# Lecture notes: a nanobody against hydroxypyruvate isomerase

Target, hydroxypyruvate isomerase from Puniceispirillum (possibly one domain of it): MKAVYIFMASLWLVIMPHHVSASNLDAVTKAQLQTTMITFLEEAADEAGAFGVIERDTGVRVAVFPGAIHPRIIPYGTDYFLCIEMFDAAGKKYEADFLVRNGTNGWMVVDVMMNQRDLLRKAIANSGS

Starting binder, a nanobody numbered sequentially along the chain: QVQLQESGGGLVQAGGSLRLSCAASGSIDDVALMGWYRQAPGKQREFVAISAVDKTLYAGSVKGRFTISRDNAKNTVYLQMNSLEPEDTAVYYCNVAQDWDMYWGQGTQVTVSA

Structure prediction before any mutation:
């Protein structure tokens, strides 16, 4: 039991900014961020509900559809990352991470990272927030 | 822990309507994402509709025919399905996404006959 507490406390300290910062957001801000991402998805989708992504390895444009929308909200400076899964027609999973910023005209999506979770982890580790 | 219970599935002729319900038990955040997904035999699970607090998102294939609504006081999400087509035949799953977790129901079968 003590080892589990110490291990969890150490893990908590390593990832604390992510979990603690996300759990400290009030409900209004969480709703605004989620609404901003969902509005972007609605406006960017074609008639079939698909999004076009360009695969980095091949340069090929692939149609993807929303899968599970993960409720994780990760602070990045004054911005926030919101994360979802997407899938192509063959069932290949794409991890989509949306950077959301409170700009001059309100919250907006200012960057989309597809299948770049290693880069996301590096960005979070370097932000100090 | 959250548990989800779907109801309202069944057999209906093309052009008909069904209303699905999903009651969530346990602690649900006011800003939880609640939604409906479906899986036809031999196909991938696909998104149908998602409700955030003040915004909805629909799959293109169901837009205009399906309407998601939620009752936060009852922790319940609904899917009104109109103008059903045989291609809507699938198991429909309720989903709640909050914090670091996603919860799925057991599914309810919807079958649309020609």
């Amino acid at each position: 039991m003590k080892a589990v507490y110490i291990f969890m406390a150490s893990l908590w300290l390593v990832i604390m900014p992510h979990h603690v910062s996300a759990s400290n957001l009030d409900a209004v801000t969480k709703a605004q961020l989620q609404t901003t991402m969902i509005t972007f998805l609605e406006e960017a989708a074609d008639e079939a509900g698909a999004f076009g992504v360009i695969e980095r390895d091949t340069g090929v444009r692939v149609a993807v559809f929303p899968g599970a929308i993960h409720p994780r909200i990760i602070p990045y400076g004054t911005d926030y990352f919101l994360c979802i899964e997407m899938f192509d027609a063959a069932g290949k999973k794409y991890e989509a991470d949306f950077l959301v910023r409170n700009g001059t005209n309100g919250w907006m999506v200012v960057d989309v990272m597809m299948n770049q979770r290693d880069l996301l982890r590096k960005a979070i580790a370097n932000s100090g927030s | 822990q959250v548990q989800l219970q779907e109801s309202g599935g069944g057999l209906v002729q093309a052009g008909g309507s069904l209303r699905l319900s999903c009651a969530a038990s346990g602690s649900i955040d006011d800003v939880a994402l609640m939604g409906w997904y479906r899986q036809a035999p031999g196909k991938q699970r696909e998104f149908v509709a998602i409700s955030a607090v003040d915004k909805t998102l629909y799959a293109g294939s169901v837009k205009g025919r399906f309407t998601i609504s939620r009752d936060n006081a009852k922790n319940t999400v609904y899917l009104q399905m109109n103008s059903l087509e045989p291609e809507d035949t699938a198991v429909y799953y309720c989903n709640v996404a909050q914090d670091w977790d996603m919860y799925w129901g057991q599914g309810t079968q919807v079958t649309v006959s020609a």

The structures and binding outcomes in these notes were computed by a structure prediction model, not measured in a laboratory.

## CDR3 at the target's loops

The first mutant carried Asn95→Tyr in CDR3. Swapping it in left the binder predicted to be far weaker, so the starting design remained the reference. Asn95 had made no steady contact with the target, and with Tyr95 the model no longer settled on a reliable placement. The contacts therefore do not explain the drop, though the much larger tyrosine may have been crowded in this background.

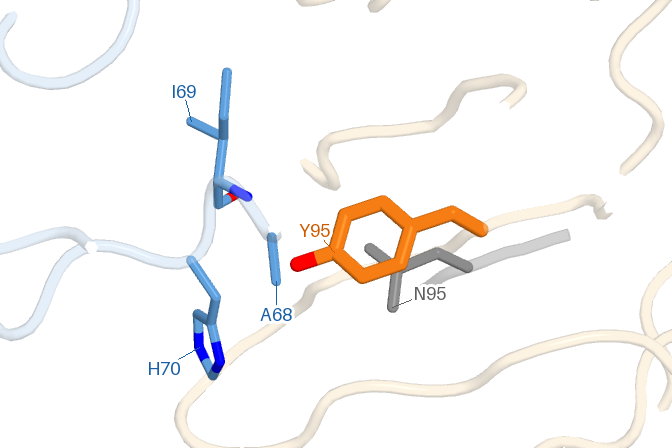
Close-up of Asn95→Tyr near the target's Ala68, Ile69 and His70, with the old side chain in gray, the new one in orange and the target in blue. Throughout, dashed lines are the polar contacts of just the one model drawn; the text counts only contacts that most of the models share.

The next mutant had Trp100→Asp, also in CDR3. Its affinity for the target was estimated to be higher than the reference's, and it became the new reference. Trp100 had packed against the target's His19 and Arg72, whereas Asp100 made only slight contact with His70 and Arg72. Elsewhere, the backbones of Val31 and Asp99 gained hydrogen bonds to the target's Gln34 and His70, while Tyr37 and Phe47 lost contacts with Gly67 and Pro66. A short, negatively charged side chain probably suits positively charged Arg72.

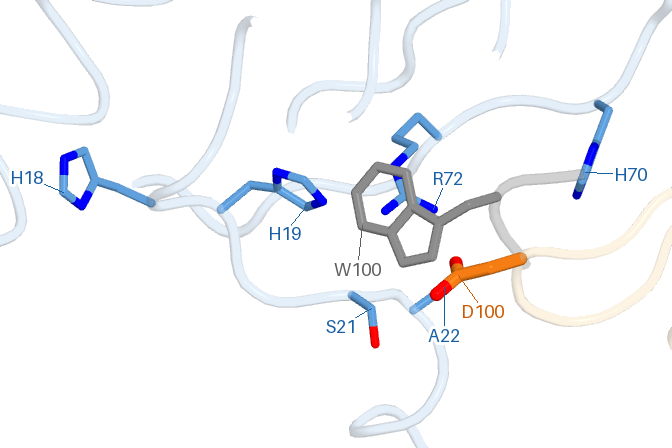
Close-up of Trp100→Asp with the target's His18, His19, Ser21, Ala22, His70 and Arg72.

Ala97→Ser + Asp99→Ser came next, both in CDR3. From what the model said, the pair likely diminished binding severely, and the reference stayed. In the reference, Ala97 packed on the target's His70, while Asp99 formed a salt bridge with Lys30 and a backbone hydrogen bond to His70. The mutant had no dependable pose. Serine is uncharged and cannot form that salt bridge, but the model does not show which mutation mattered, or why.

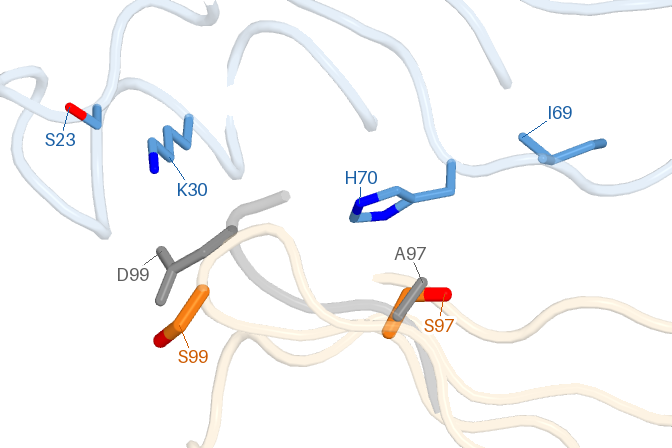
Close-up of Asp99→Ser and Ala97→Ser with the target's Ser23, Lys30, Ile69 and His70.

## CDR2 and CDR1 along the target's helices

Asp54→Ser + Leu57→Ile altered two CDR2 positions. When they were modeled, the complex was destabilized, and the reference was kept. Residue 54 grazed the target's Thr35 before and after. Leu57 had packed on Ile38, Leu41 and Glu42; Ile57 kept only Ile38 and Glu42. The pose also shifted: Tyr37 and Ala97 gained packing on Gly67 and Pro71, but the hydrogen bonds from Val31's backbone to Gln34 and from Tyr37 to the backbone of Ile69 disappeared, as did Phe47's packing on Ile69. With gains and losses mixed, the contacts give no clear cause.

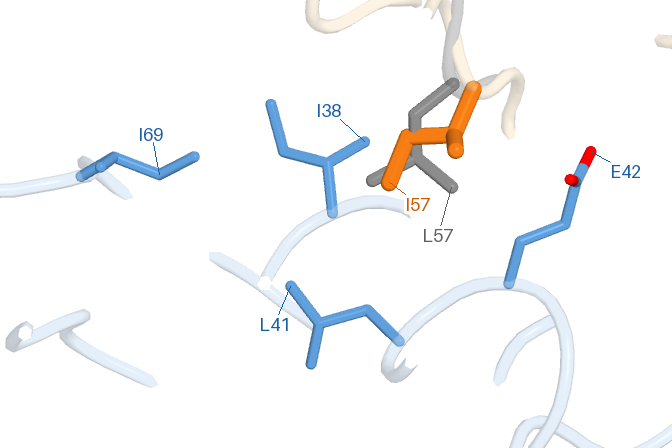
Close-up of Leu57→Ile with the target's Ile38, Leu41, Glu42 and Ile69.

Asp30→Asn + Ala32→Thr, in CDR1, were combined with Asp99→Gly in CDR3. With all three in place, the binder was predicted to be stronger, and this mutant became the reference. Residue 30 had no steady contact either way. Ala32 had none, but Thr32 packed on the target's Ala31 and hydrogen-bonded to Gln34. Gly99 gave up the salt bridge with Lys30, leaving slight contact with Lys30 and Pro71. The pose shifted, and Tyr37's hydrogen bond moved from the backbone of Ile69 to that of Gly67. Threonine's hydroxyl, which alanine lacks, may have helped, but the three mutations were not separated.

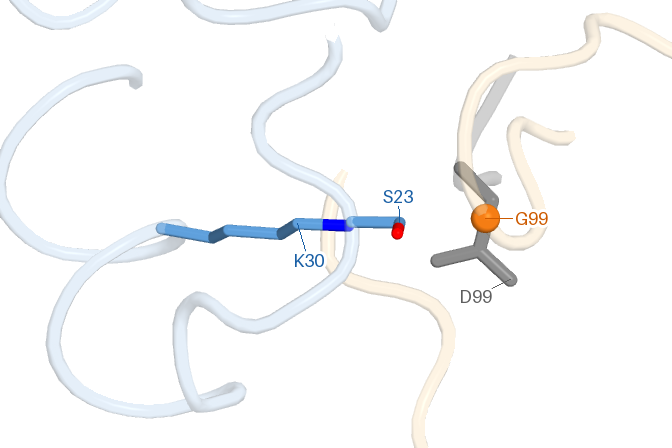
Close-up of Asp99→Gly with the target's Ser23 and Lys30.

The next mutant joined Asp29→Ser + Thr32→Ala in CDR1 to Asp100→Trp in CDR3. Its estimated affinity was far lower than the reference's, so nothing was carried forward. In the reference, Asp29 touched nothing steadily, Thr32 packed on the target's Ala31 and hydrogen-bonded to Gln34, and Asp100 packed on Arg72 and formed a salt bridge with it. No trustworthy pose emerged for the mutant. Uncharged tryptophan cannot replace that salt bridge, which may be part of the reason.

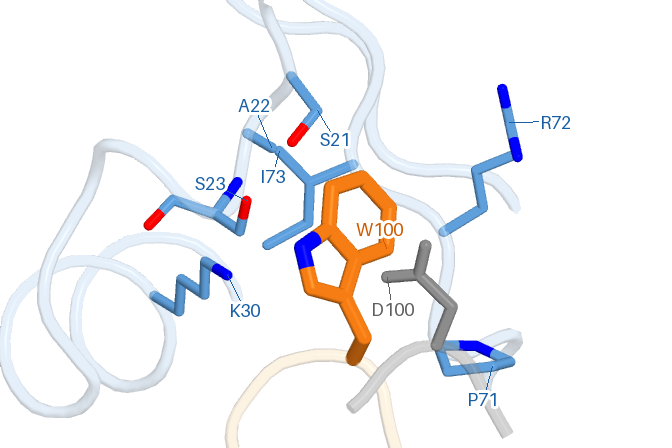
Close-up of Asp100→Trp with the target's Ser21, Ala22, Ser23, Lys30, Pro71, Arg72 and Ile73.

Leu57→Val in CDR2 was then paired with Asn95→Tyr in CDR3. From what the model said, this likely enhanced binding, and the mutant became the reference. Leu57 had packed on the target's Leu41, Glu42 and Pro66; Val57 packed on Ile38 and Glu42. Asn95 had no steady contact, but Tyr95 hydrogen-bonded to the backbone of Ile69. In the shifted pose Tyr37 bonded there too, while Ala52, Val53 and Lys55 each lost some packing. Tyr95's new hydrogen bond is a plausible contributor, though its effect was not isolated. Tyrosine at 95 had looked poor in the starting background, so its value appears to depend on its surroundings.

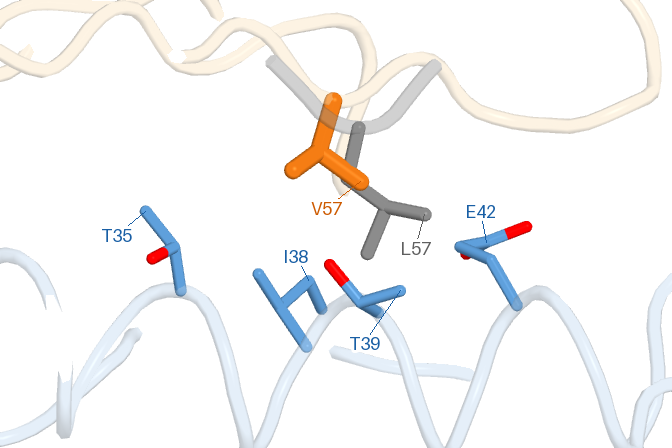
Close-up of Leu57→Val with the target's Thr35, Ile38, Thr39 and Glu42, the old binder laid onto the new pose.

## CDR1 and CDR3 side by side

Leu33→Asn in CDR1 was tried with Ala97→Leu + Asp101→Arg in CDR3. When the three were modeled, the complex was strongly destabilized, and the reference held. Leu33 had packed on the target's Gln34 and Ile69; Asn33 packed on Ala31 and hydrogen-bonded to Gln34. Residue 97 moved its packing from Pro71 to Ala31, and residue 101 lost a slight touch on Pro71. Thr32 lost its hydrogen bond to Gln34. Polar asparagine is probably a poorer partner for greasy Ile69, but the three changes cannot be told apart.

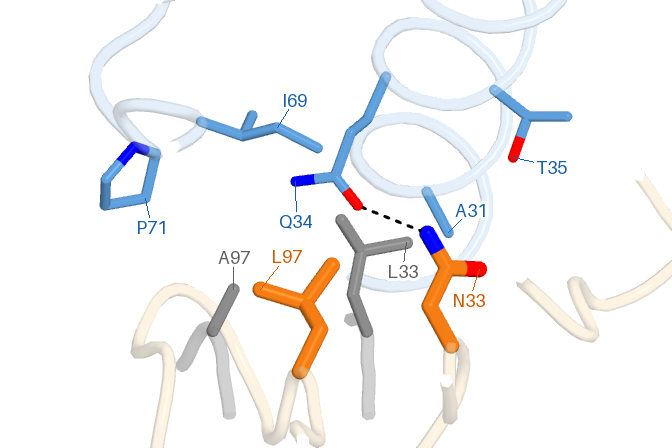
Close-up of Leu33→Asn and Ala97→Leu with the target's Ala31, Gln34, Thr35, Ile69 and Pro71.

Leu33→Ile + Asp100→Glu made two conservative changes, one in CDR1 and one in CDR3. Swapping them in gave a binder predicted to be far weaker, and the reference stayed. Leu33 had packed on the target's Gln34 and Ile69, while Asp100 had hydrogen-bonded to Ser21 and packed on Arg72. The mutant's pose was unreliable. Glutamate keeps the negative charge but is longer, so size may matter here; the model does not say which mutation did the harm.

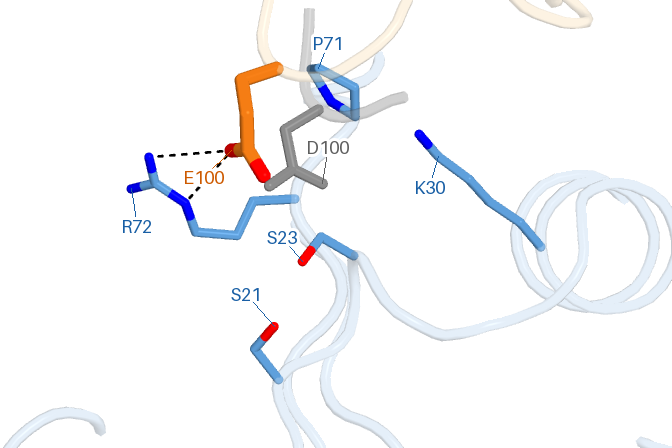
Close-up of Asp100→Glu with the target's Ser21, Ser23, Lys30, Pro71 and Arg72.

The following mutant had Thr32→Ser + Leu33→Ser in CDR1 and Asp101→Gly in CDR3. Its affinity was estimated to be far below the reference's, and the reference was retained. Thr32 had packed on the target's Ala27, Lys30 and Ala31 and hydrogen-bonded to Gln34; Leu33 had packed on Gln34 and Ile69; Asp101 had only brushed Pro71. The model could not place the mutant securely. Small, polar Ser33 would offer Ile69 little greasy surface, a possible cause among three changes.

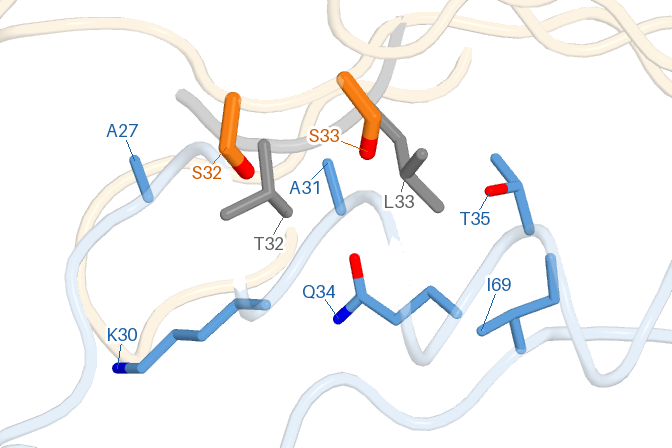
Close-up of Thr32→Ser and Leu33→Ser with the target's Ala27, Lys30, Ala31, Gln34, Thr35 and Ile69, the mutant laid onto the earlier design's pose.

Asn30→Asp in CDR1 was combined with Ala97→Gly in CDR3. From what the model said, the pair likely diminished binding by a large margin, and the reference was unchanged. Asn30's slight touch on the target's Ala27 vanished, as did Ala97's packing on Pro71. Thr32 stopped packing on Ala27, Lys30 and Ala31, although Val31 gained packing on Ala27 and Gly99's backbone gained a hydrogen bond to Lys30. Glycine has no side chain with which to cover Pro71, which may have contributed.

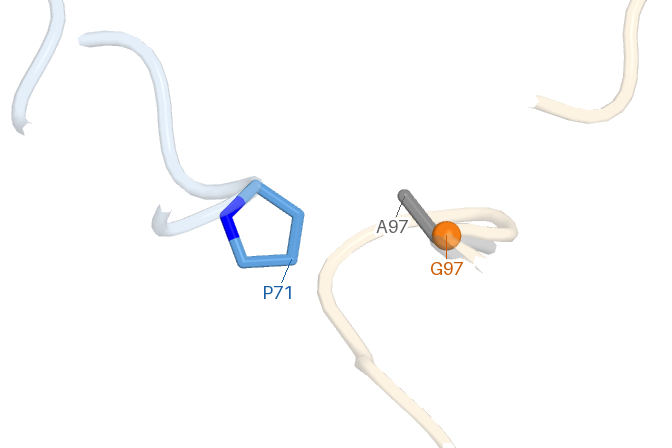
Close-up of Ala97→Gly with the target's Pro71.

Thr32→Ser + Ala97→Gly again touched CDR1 and CDR3. When this mutant was modeled, the complex was strongly destabilized, and the reference remained. Ser32 kept none of Thr32's steady contacts with the target's Ala27, Lys30, Ala31 and Gln34, and Gly97 only skimmed Pro71. Met102 also lost its packing on Ala68, despite the same gains at Val31 and Gly99 as in the previous mutant. Both new side chains are smaller, so lost packing is a likely factor, but the two shares cannot be divided.

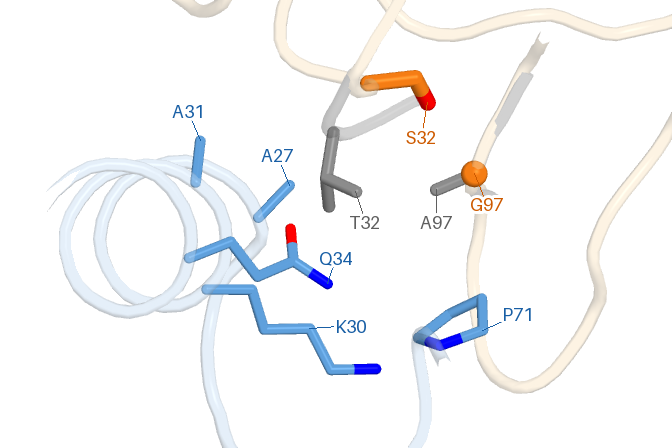
Close-up of Thr32→Ser and Ala97→Gly with the target's Ala27, Lys30, Ala31, Gln34 and Pro71.

Tyr95→Trp + Gly99→Glu + Asp101→Ile changed three CDR3 positions. With them, the binder was predicted to end up far weaker, and the reference was kept. Tyr95 had hydrogen-bonded to the backbone of the target's Ile69, Gly99 had lightly met Lys30 and Pro71, and Asp101 had grazed Pro71. No steady pose survived. Tryptophan is bulkier and lacks tyrosine's hydroxyl, which may have hurt, but the other two mutations are equally open to blame.

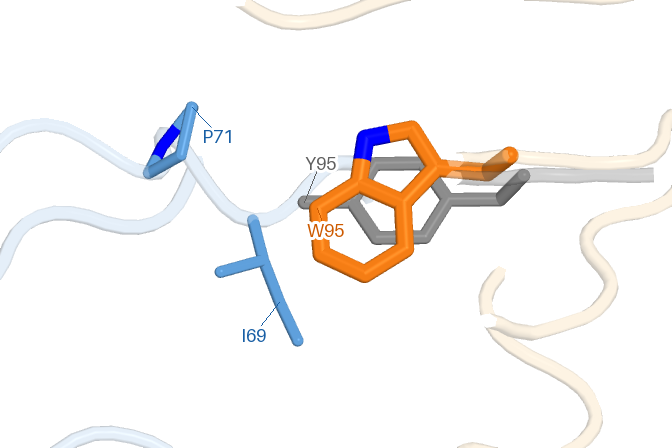
Close-up of Tyr95→Trp with the target's Ile69 and Pro71.

Thr32→Ile in CDR1 was joined to Tyr95→Ala in CDR3. The mutant's affinity was estimated to be lower than the reference's, so the reference stood. Ile32 packed on the target's Ala27, Val28 and Ala31 but lost the hydrogen bond to Gln34. Ala95 lost the bond to the backbone of Ile69, and Tyr37 lost its bonds to the backbones of Gly67 and Ile69. Neither new side chain can hydrogen-bond, so the loss of polar contacts probably outweighed the extra greasy packing.

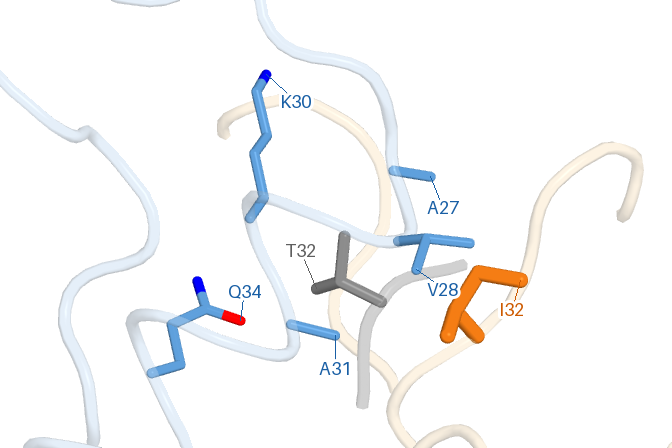
Close-up of Thr32→Ile with the target's Ala27, Val28, Lys30, Ala31 and Gln34.

## CDR2 and its neighbors

Asn30→Gly in CDR1 accompanied Val57→Thr + Tyr58→Leu in CDR2. From what the model said, the set likely diminished binding greatly, and the reference was kept. All three positions held their previous contacts: 30 grazed the target's Ala27, 57 packed on Ile38 and Glu42, and 58 skimmed Glu42. Around Glu42, Lys63 gained a salt bridge, while Phe47's packing and Gly60's backbone hydrogen bond were lost. These modest changes do not explain so large a drop.

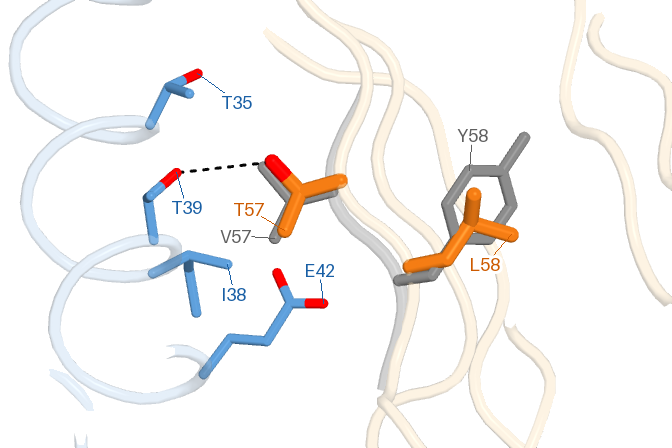
Close-up of Val57→Thr and Tyr58→Leu with the target's Thr35, Ile38, Thr39 and Glu42.

Val31→Ser in CDR1 was tested alone. When it was modeled, the complex was destabilized, and the reference remained. Val31 had barely met the target's Ala27, while Ser31 packed on it. Ile50 gained packing on Ile38, and Gly99's backbone gained a hydrogen bond to Lys30, but neighboring Thr32 lost its packing on Ala27, Lys30 and Ala31. That loss next door is the likeliest reason for the decline.

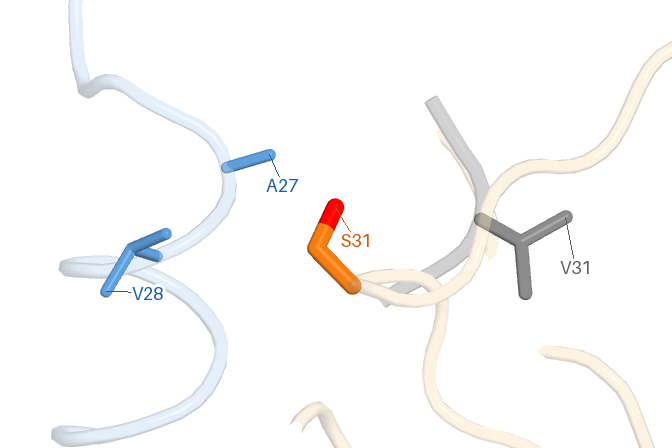
Close-up of Val31→Ser with the target's Ala27 and Val28, the old binder laid onto the new pose.

Lys55→Asn in CDR2 came with Tyr95→Gly + Gly99→Met in CDR3. Swapping them in produced a binder predicted to be far weaker, and the reference stayed. Residue 55 still only grazed the target's Thr35 and Thr39. Gly95 lost the hydrogen bond to the backbone of Ile69, Met99 kept only a light touch on Pro71, and Tyr37 lost its bonds to the backbones of Gly67 and Ile69. Glycine has no side chain to replace tyrosine's bond, a probable but unisolated cause.

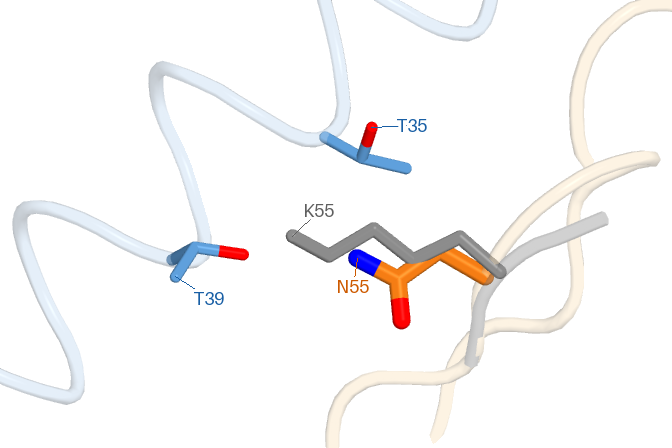
Close-up of Lys55→Asn with the target's Thr35 and Thr39.

Ile50→Lys in CDR2 was paired with Asp100→Gly in CDR3. The mutant's affinity was estimated to be far lower than the reference's, and it was not carried forward. Ile50 had packed on the target's Ile69, while Asp100 had hydrogen-bonded to Ser21 and packed on Arg72. The model found no reliable pose. A charged lysine suits greasy Ile69 poorly, and glycine lacks aspartate's acid group; either could have contributed.

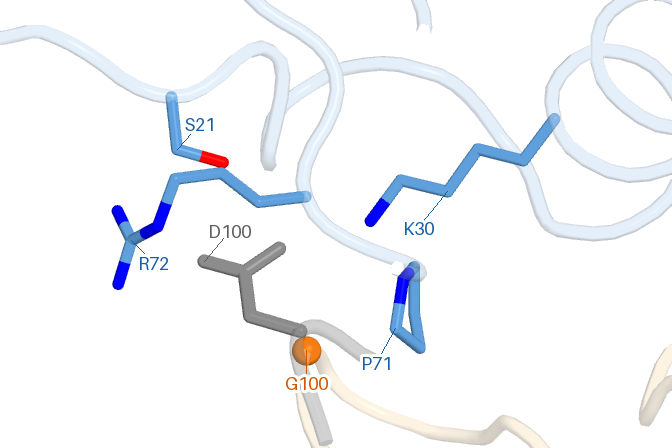
Close-up of Asp100→Gly with the target's Ser21, Lys30, Pro71 and Arg72, the mutant laid onto the earlier design's pose.

## The overall best design

The best design was the mutant that introduced Leu57→Val + Asn95→Tyr. Compared with the start, it carries Asp30→Asn, Ala32→Thr, Leu57→Val, Asn95→Tyr, Asp99→Gly and Trp100→Asp, and it was predicted to bind far better.

Final binder: QVQLQESGGGLVQAGGSLRLSCAASGSIDNVTLMGWYRQAPGKQREFVAISAVDKTVYAGSVKGRFTISRDNAKNTVYLQMNSLEPEDTAVYYCYVAQGDDMYWGQGTQVTVSA

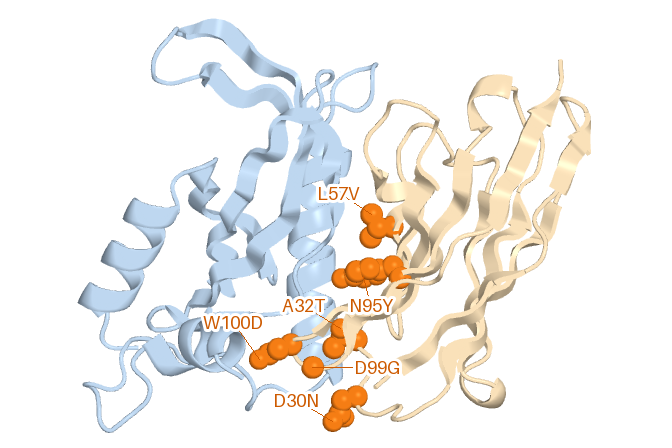
The whole final complex, with the target in pale blue, the binder in pale orange and the side chains that differ from the start as orange spheres.

## What this target wants from a binder

The predictions favor a greasy center with polar contacts around it. Leu33 and Ile50 pack on the target's Ile69, and every replacement tried at either position came in a mutant predicted to be far weaker. Phe47 and Val57 cover Ile38 and Glu42, Ala97 covers Pro71, and Met102 packs on Ala68, His70 and Pro71.

Around that center, the predictions favor side chains that can hydrogen-bond: Thr32 to Gln34, and Tyr37 and Tyr95 to the target's backbone near Ile69. Tyr95 looked useful only in the later background. At position 100, a short acid beside Ser21 and Arg72 is favored; replacing tryptophan with it, on its own, was predicted to help.

The predictions advise against polar or charged residues facing Ile69, and against trimming Thr32 or Ala97. They also advise against Ser31, the one later loss seen in isolation. Most other losses came from combined mutations, so the blame at any single position remains tentative.